# Shaping a minibinder for a Burkholderia condensation domain protein

The target is a condensation domain-containing protein from Burkholderia ubonensis.

Target sequence: MRATSAQYGIWVAQQVDPDDPGYLTAETIELDGPLDAAALTDSVETVLDHADALHMRFAWTDDVLWQQRVPPCTRLPLVDFSAEPDPAQAARAWMRASLSIRCDVTADPLYRTALLRLSPTRHWWYLQVHHIALDGFGYSLLQQAVAARYNARVAGTAAPALPDWRV

Starting minibinder: MSKKKKDKNYVLVKINPESGLIILARQSDEDEDIYLVFYTNDDGENVLEYMDEEELEEFLEEYR

All structures and outcomes described here are computed predictions, and none has been measured in an experiment.

## The first strand and its adjoining loop

The first variant is Pro17Leu/Gly20Ala. In the binder, loop residue Pro17 grazes target Pro34, while Gly20, on the second strand, brushes target Tyr150 and Val154. The result is a large predicted loss, and the variant cannot be placed reliably on the target. Proline and glycine may support the turn between the strands, though their roles are not separated here.

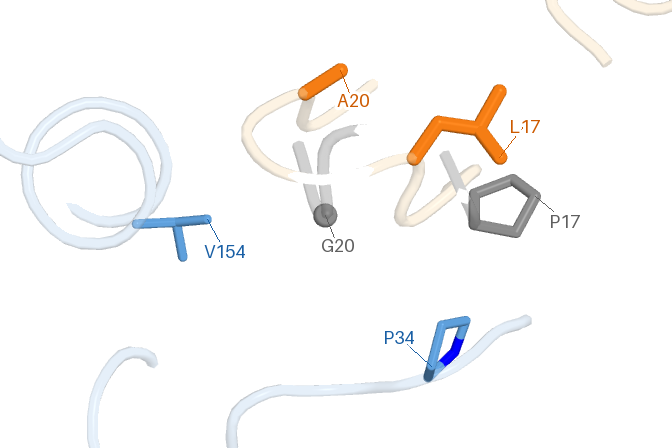
Pro17Leu/Gly20Ala overlaid on the earlier pose, with old side chains gray, new ones orange, and target Pro34 and Val154 blue. In every panel, a dashed line is a polar contact in that particular model; only those that persist from model to model count as bonds in the text.

Val11Ile/Val13Ala alters the binder's first strand. Both valines rest on target Ile29, and Val13 also meets Leu31 and forms backbone hydrogen bonds with Glu30 and Asp32. This variant is superior by the score and becomes the parent sequence, on which further substitutions are made. Ile11 keeps Ile29 and adds a backbone bond to Glu30, while Ala13 gives up only Ile29. Binder Leu24 also trades target Gln144 for Ile29. Redistributing bulk may let the paired strands fit more comfortably.

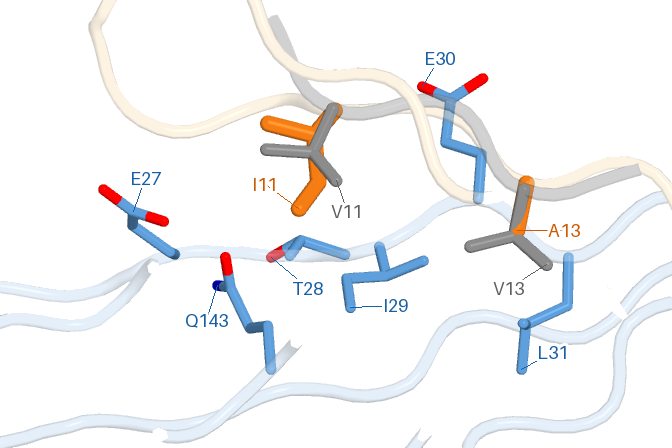
Val11Ile/Val13Ala beside target Glu27 through Leu31 and Gln143.

In Leu12Ala/Lys14His, the original leucine skims target Ile29 and Glu30, and the lysine forms a salt bridge with target Asp32. The prediction is essentially unchanged, so the parent sequence stays. Ala12 remains peripheral and His14 only grazes Asp32, suggesting that the salt bridge contributes little.

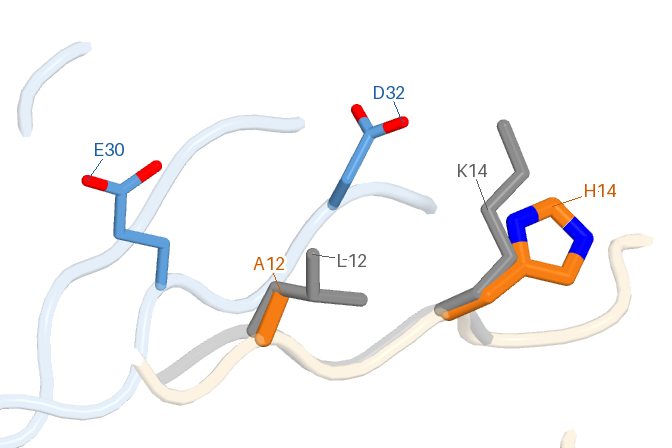
Leu12Ala/Lys14His with target Glu30 and Asp32.

## Between the target's helix and strand

Leu24Ile/Leu36Pro replaces Leu24, which lies against target Ile29 and Gln143, and Leu36, which brushes target Ser140 and Gln144. A predicted loss follows. Ile24 meets Gln143 and Ala147 but not Ile29, Pro36 has no lasting contact, and binder Leu48 leaves Gln144. Proline lacks a backbone amide hydrogen and may disturb the third strand, although the change at 24 could also matter.

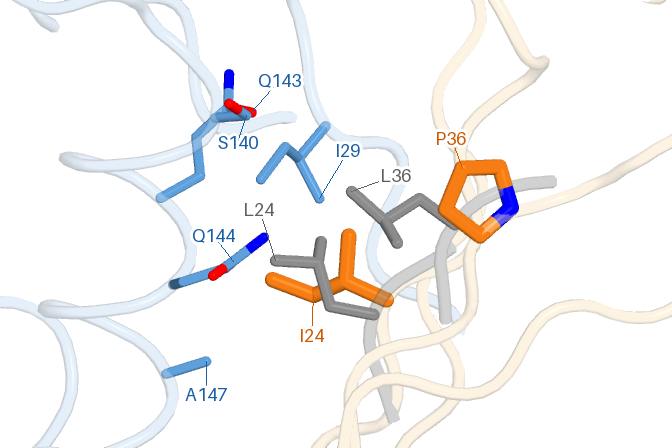
Leu24Ile/Leu36Pro with target Ile29, Ser140, Gln143, Gln144 and Ala147.

Next comes Tyr10Gly/Ile11Val. Tyr10 has no persistent target partner, whereas Ile11 contacts target Ile29 and bonds to the Glu30 backbone. The variant is inferior by the score. Val11 adds a backbone bond to target Thr28, but the binder shifts: despite some new contacts, its Ala13 leaves target Leu31 and its Leu21 leaves target Asn151 and Val154. A smaller side chain at 11 or a looser loop could explain the movement.

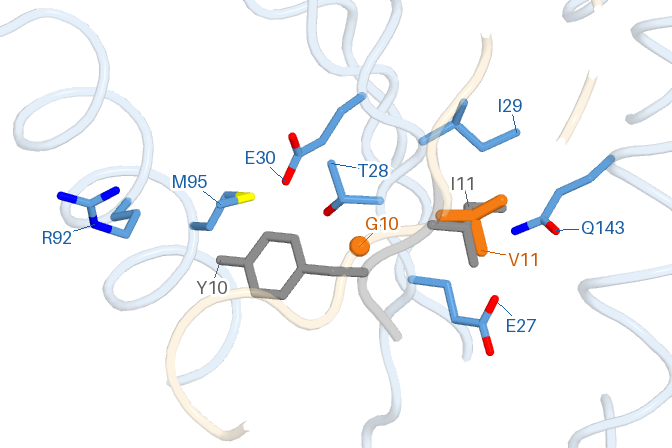
Tyr10Gly/Ile11Val with target Glu27 through Glu30, Arg92, Met95 and Gln143.

Ser19Ala/Leu48Met involves a loop serine that lightly touches target Val154 and a fourth-strand leucine resting on target Gln144. The predicted loss is large. Both new residues keep the same contacts, so the interface offers no clear explanation.

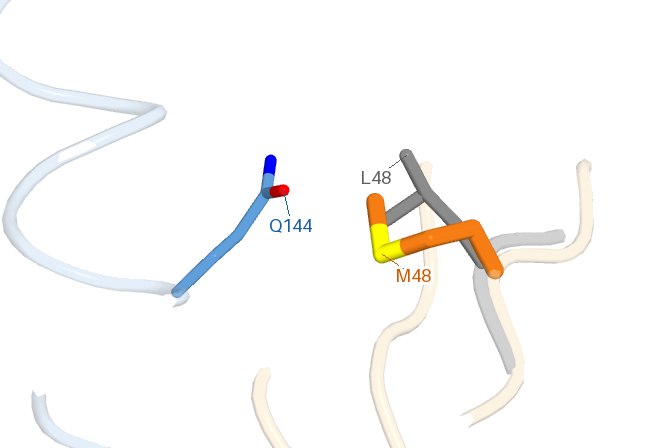
Leu48Met beside target Gln144.

Leu12Glu/Ile22Tyr/Leu36Lys/Phe38His spans three binder strands. The leucines are marginal to the interface, but Ile22 sits against target Tyr150 with a backbone bond to Asn151, and Phe38 covers target Gln144, Ala147 and Ala148. This variant is far inferior by the score, with no dependable bound arrangement. Tyrosine may crowd position 22, and the more polar replacements may suit the helix's alanine patch poorly.

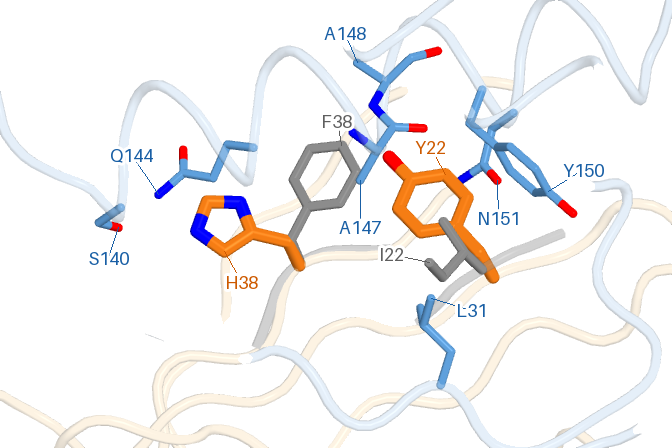
Ile22Tyr/Phe38His overlaid on the earlier pose, near target Gln144, Ala147, Ala148, Tyr150 and Asn151.

## The rim of the interface

Asn9Val/Leu36Val changes two lightly engaged residues: Asn9 in a loop by target Thr28, and Leu36 by target Ser140 and Gln144. The outcome is about level, and neither substitution is kept. Val9 now leans on target Glu27 and Val36 grazes Gln144, apparently with little net effect.

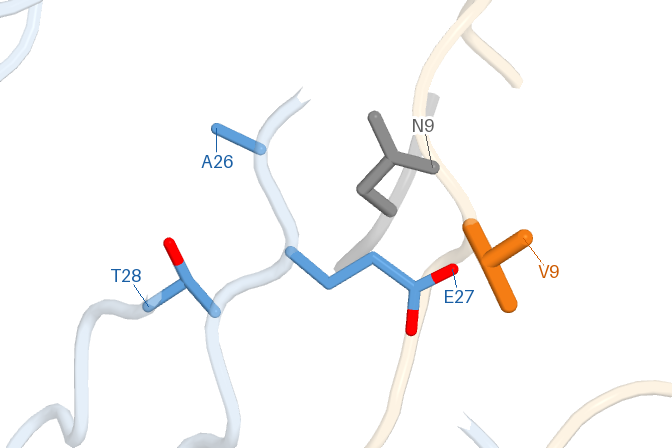
Asn9Val with target Ala26, Glu27 and Thr28.

In Leu12Phe/Leu21Glu/Ser28Asp/Tyr35Trp, the most engaged original residue is Leu21, against target Asn151 and Val154. Leu12 skims target Ile29 and Glu30, while binder Ser28 and Tyr35 make no sustained contact. The combination brings a predicted gain and becomes the parent sequence. Glu21 retains only Asn151, and the other three gain no contacts. Glutamate may suit an exposed rim, or the aromatic residues may support the binder's sheet, but the contacts do not settle it.

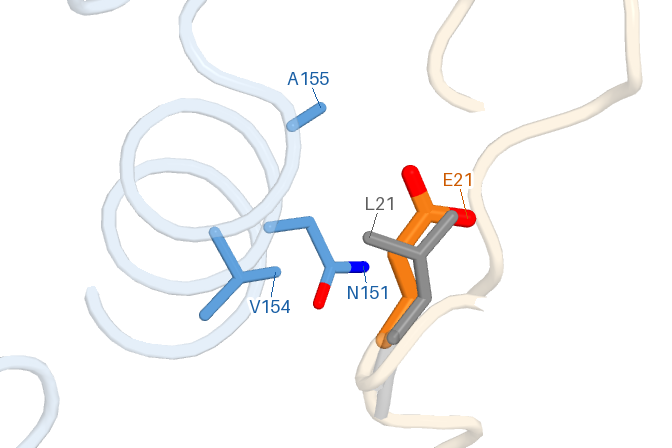
Leu21Glu with target Asn151, Val154 and Ala155.

Tyr10Gly/Tyr50Glu removes two binder tyrosines, in a loop and the fourth strand, that have no stable hold on the target. The score hardly moves, and the parent sequence stands. Neither replacement engages the target. Since Gly10 is tolerated here, Ile11Val looks the likelier cause of the loss with Tyr10Gly/Ile11Val.

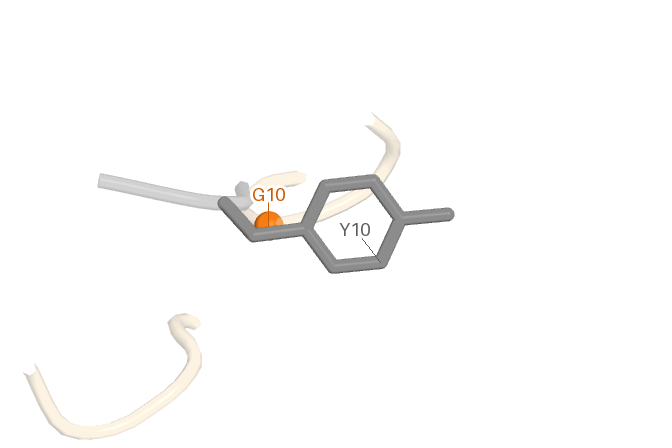
Tyr10Gly, with no target residue near enough to draw.

Phe12Leu/Ala13Val/Glu21Leu/Trp35Tyr restores four starting residues. Beforehand, Ala13 contacts target Leu31 and pairs with Glu30 and Asp32, Glu21 meets target Asn151, Phe12 grazes the target strand, and Trp35 stays clear. The result is a large predicted loss. Val13 reaches target Ile29 but loses the Glu30 bond, and Leu21 regains target Val154. Binder Leu24 and Phe38 lose Ile29 and Gln144, respectively. The branched valine may wedge the strands apart, though three substitutions from the previous gain are also undone.

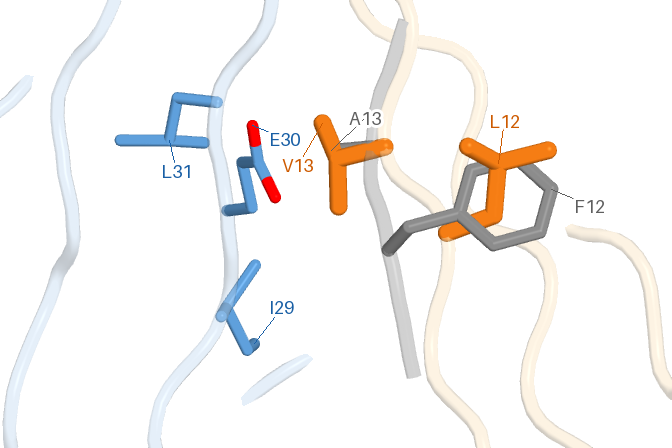
Phe12Leu/Ala13Val with target Ile29, Glu30 and Leu31.

## Polar and nonpolar contacts across the sheet

Pro17Val/Arg26Leu changes the proline near target Pro34 and a second-strand arginine. On the target, Arg26 forms a salt bridge with Glu27, hydrogen-bonds to Gln143 and rests on Ser140. The variant is inferior by the score. Leu26 keeps only Ser140, while Val17 settles against Pro34 and binder Leu24 gains target Ala147. The added packing probably cannot replace arginine's polar interactions, although losing the proline may contribute.

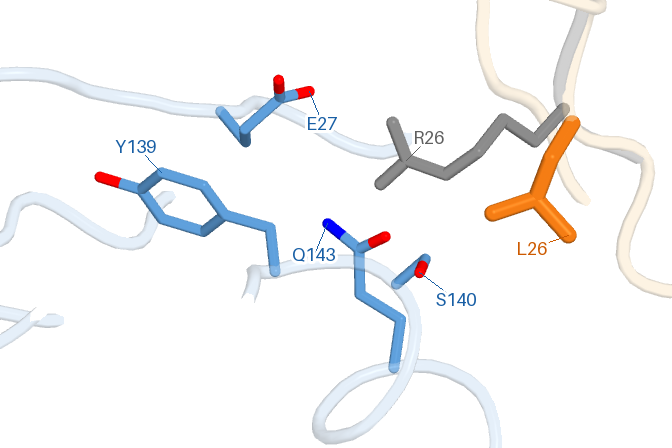
Arg26Leu with target Glu27, Tyr139, Ser140 and Gln143.

The residues replaced in Ile11Leu/Lys14Ser/Glu21Asp/Phe38Leu contact, in order, target Ile29, Asp32, Asn151 and the patch formed by Gln144, Ala147 and Ala148. Together the substitutions give a predicted loss. Leu11 and Asp21 keep their partners, Ser14 loses the salt bridge, and Leu38 holds only Gln144, although binder Ile22 and Leu24 pick up Ala147. Because the bridge seemed dispensable earlier, the missing ring is a plausible cause, as is the altered shape at 11.

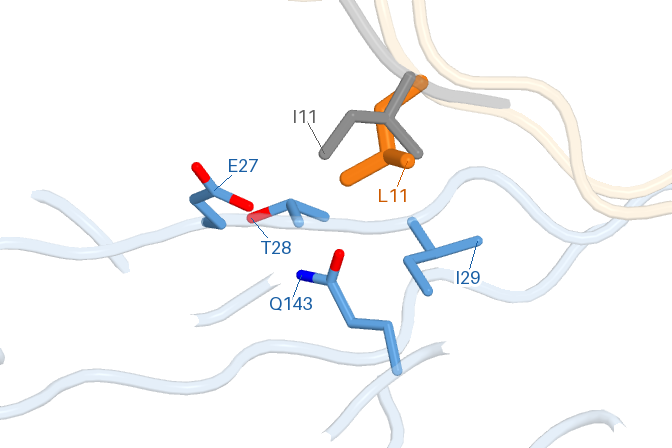
Ile11Leu with target Glu27, Thr28, Ile29 and Gln143.

Asn46Asp/Tyr50Glu adds negative charge to the fourth strand, where Asn46 brushes target Ala148 and Tyr50 has no regular partner. It roughly ties with the parent sequence and is not carried forward. Both positions remain peripheral, which may explain the tolerance, and binder Tyr10 gains contact with target Glu27.

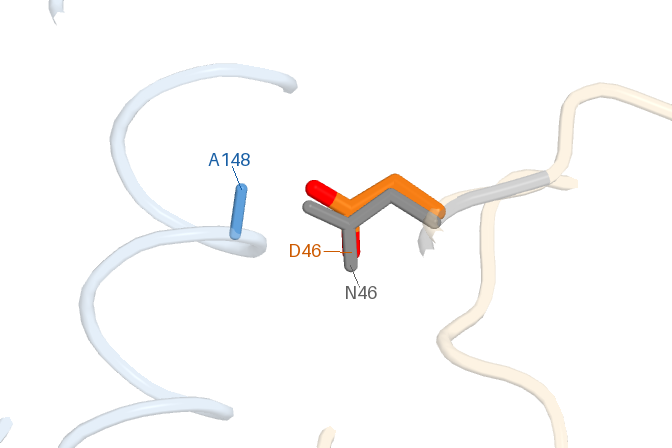
Asn46Asp beside target Ala148.

Ile11Leu/Ala13Val/Ile22Phe/Leu24Lys alters the binder's nonpolar cluster, which faces target Ile29, Leu31, Gln143 and Tyr150. The predicted loss is large, and no convincing placement emerges. Extra bulk at 13 and 22, or a charge beside Ile29, could each disrupt the fit.

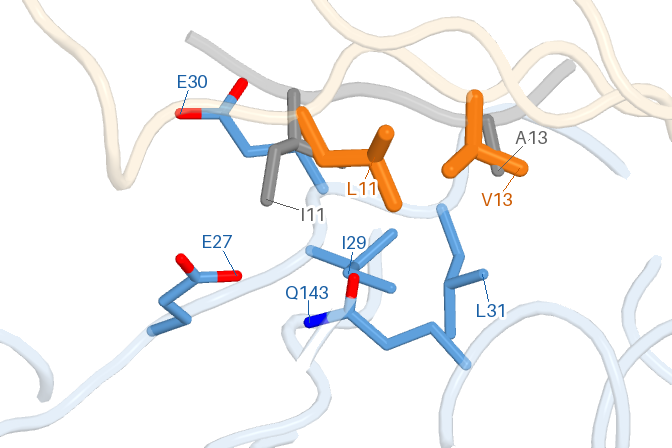
Ile11Leu/Ala13Val overlaid on the earlier pose, near target Glu27, Ile29, Glu30, Leu31 and Gln143.

Leu36Trp/Phe38Ile moves aromatic bulk along the third strand. Leu36 grazes target Gln144, while Phe38 spans Gln144, Ala147 and Ala148. This variant is inferior by the score. Trp36 makes only glancing contact, Ile38 loses both alanines, and binder Leu48 leaves Gln144. Other binder residues reach the alanines instead, but seemingly do not make up for the ring at 38.

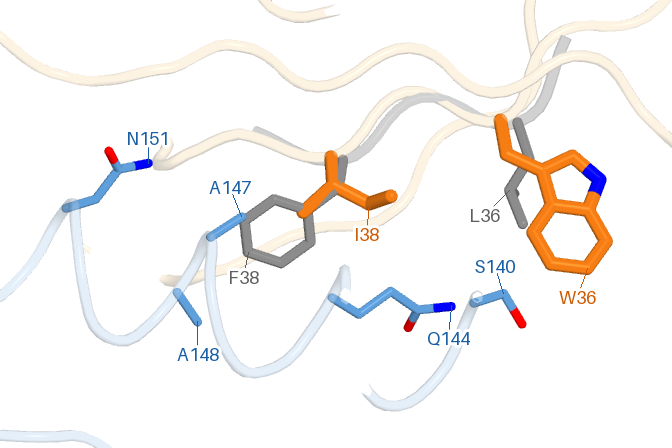
Leu36Trp/Phe38Ile with target Ser140, Gln144, Ala147, Ala148 and Asn151.

## What this target wants from a binder

The best design carries Val11Ile/Val13Ala and Leu12Phe/Leu21Glu/Ser28Asp/Tyr35Trp. It is far superior to the start by the score, and its interface is predicted with confidence.

Final sequence: MSKKKKDKNYIFAKINPESGEIILARQDDEDEDIWLVFYTNDDGENVLEYMDEEELEEFLEEYR

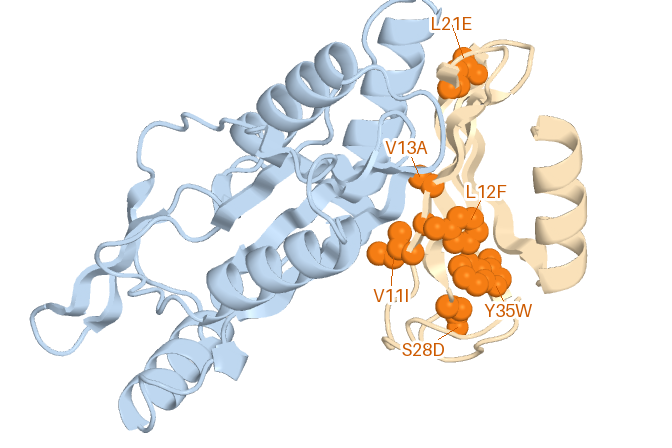
The final complex, with the target pale blue, the binder pale orange, and side chains that differ from the start as orange spheres.

The predictions favor a binder strand that pairs with the target backbone at Glu30 and Asp32. Its preferred combination is isoleucine at 11 against target Ile29 and a small alanine at 13 against Leu31. Binder Ile15, never varied, extends the contact along target Asp32 to Leu35.

Against the target helix, they favor aliphatic Ile22 at Tyr150, Leu24 bridging Gln143 and strand residue Ile29, aromatic Phe38 over Ala147 and Ala148, and Leu48 at Gln144. Binder Arg26 supplies polar links to target Glu27 and Gln143, and the unvaried Thr40 hydrogen-bonds to target Asn151. Binder positions 9, 10, 12, 14, 46 and 50 appear more forgiving.

The predictions disfavor variants that enlarge binder positions 13 or 22, put charge into the nonpolar cluster, remove Arg26 or Phe38, place proline in the third strand, or alter the turn from 17 to 20. Because every substitution comes with others, these preferences remain inferences from combinations.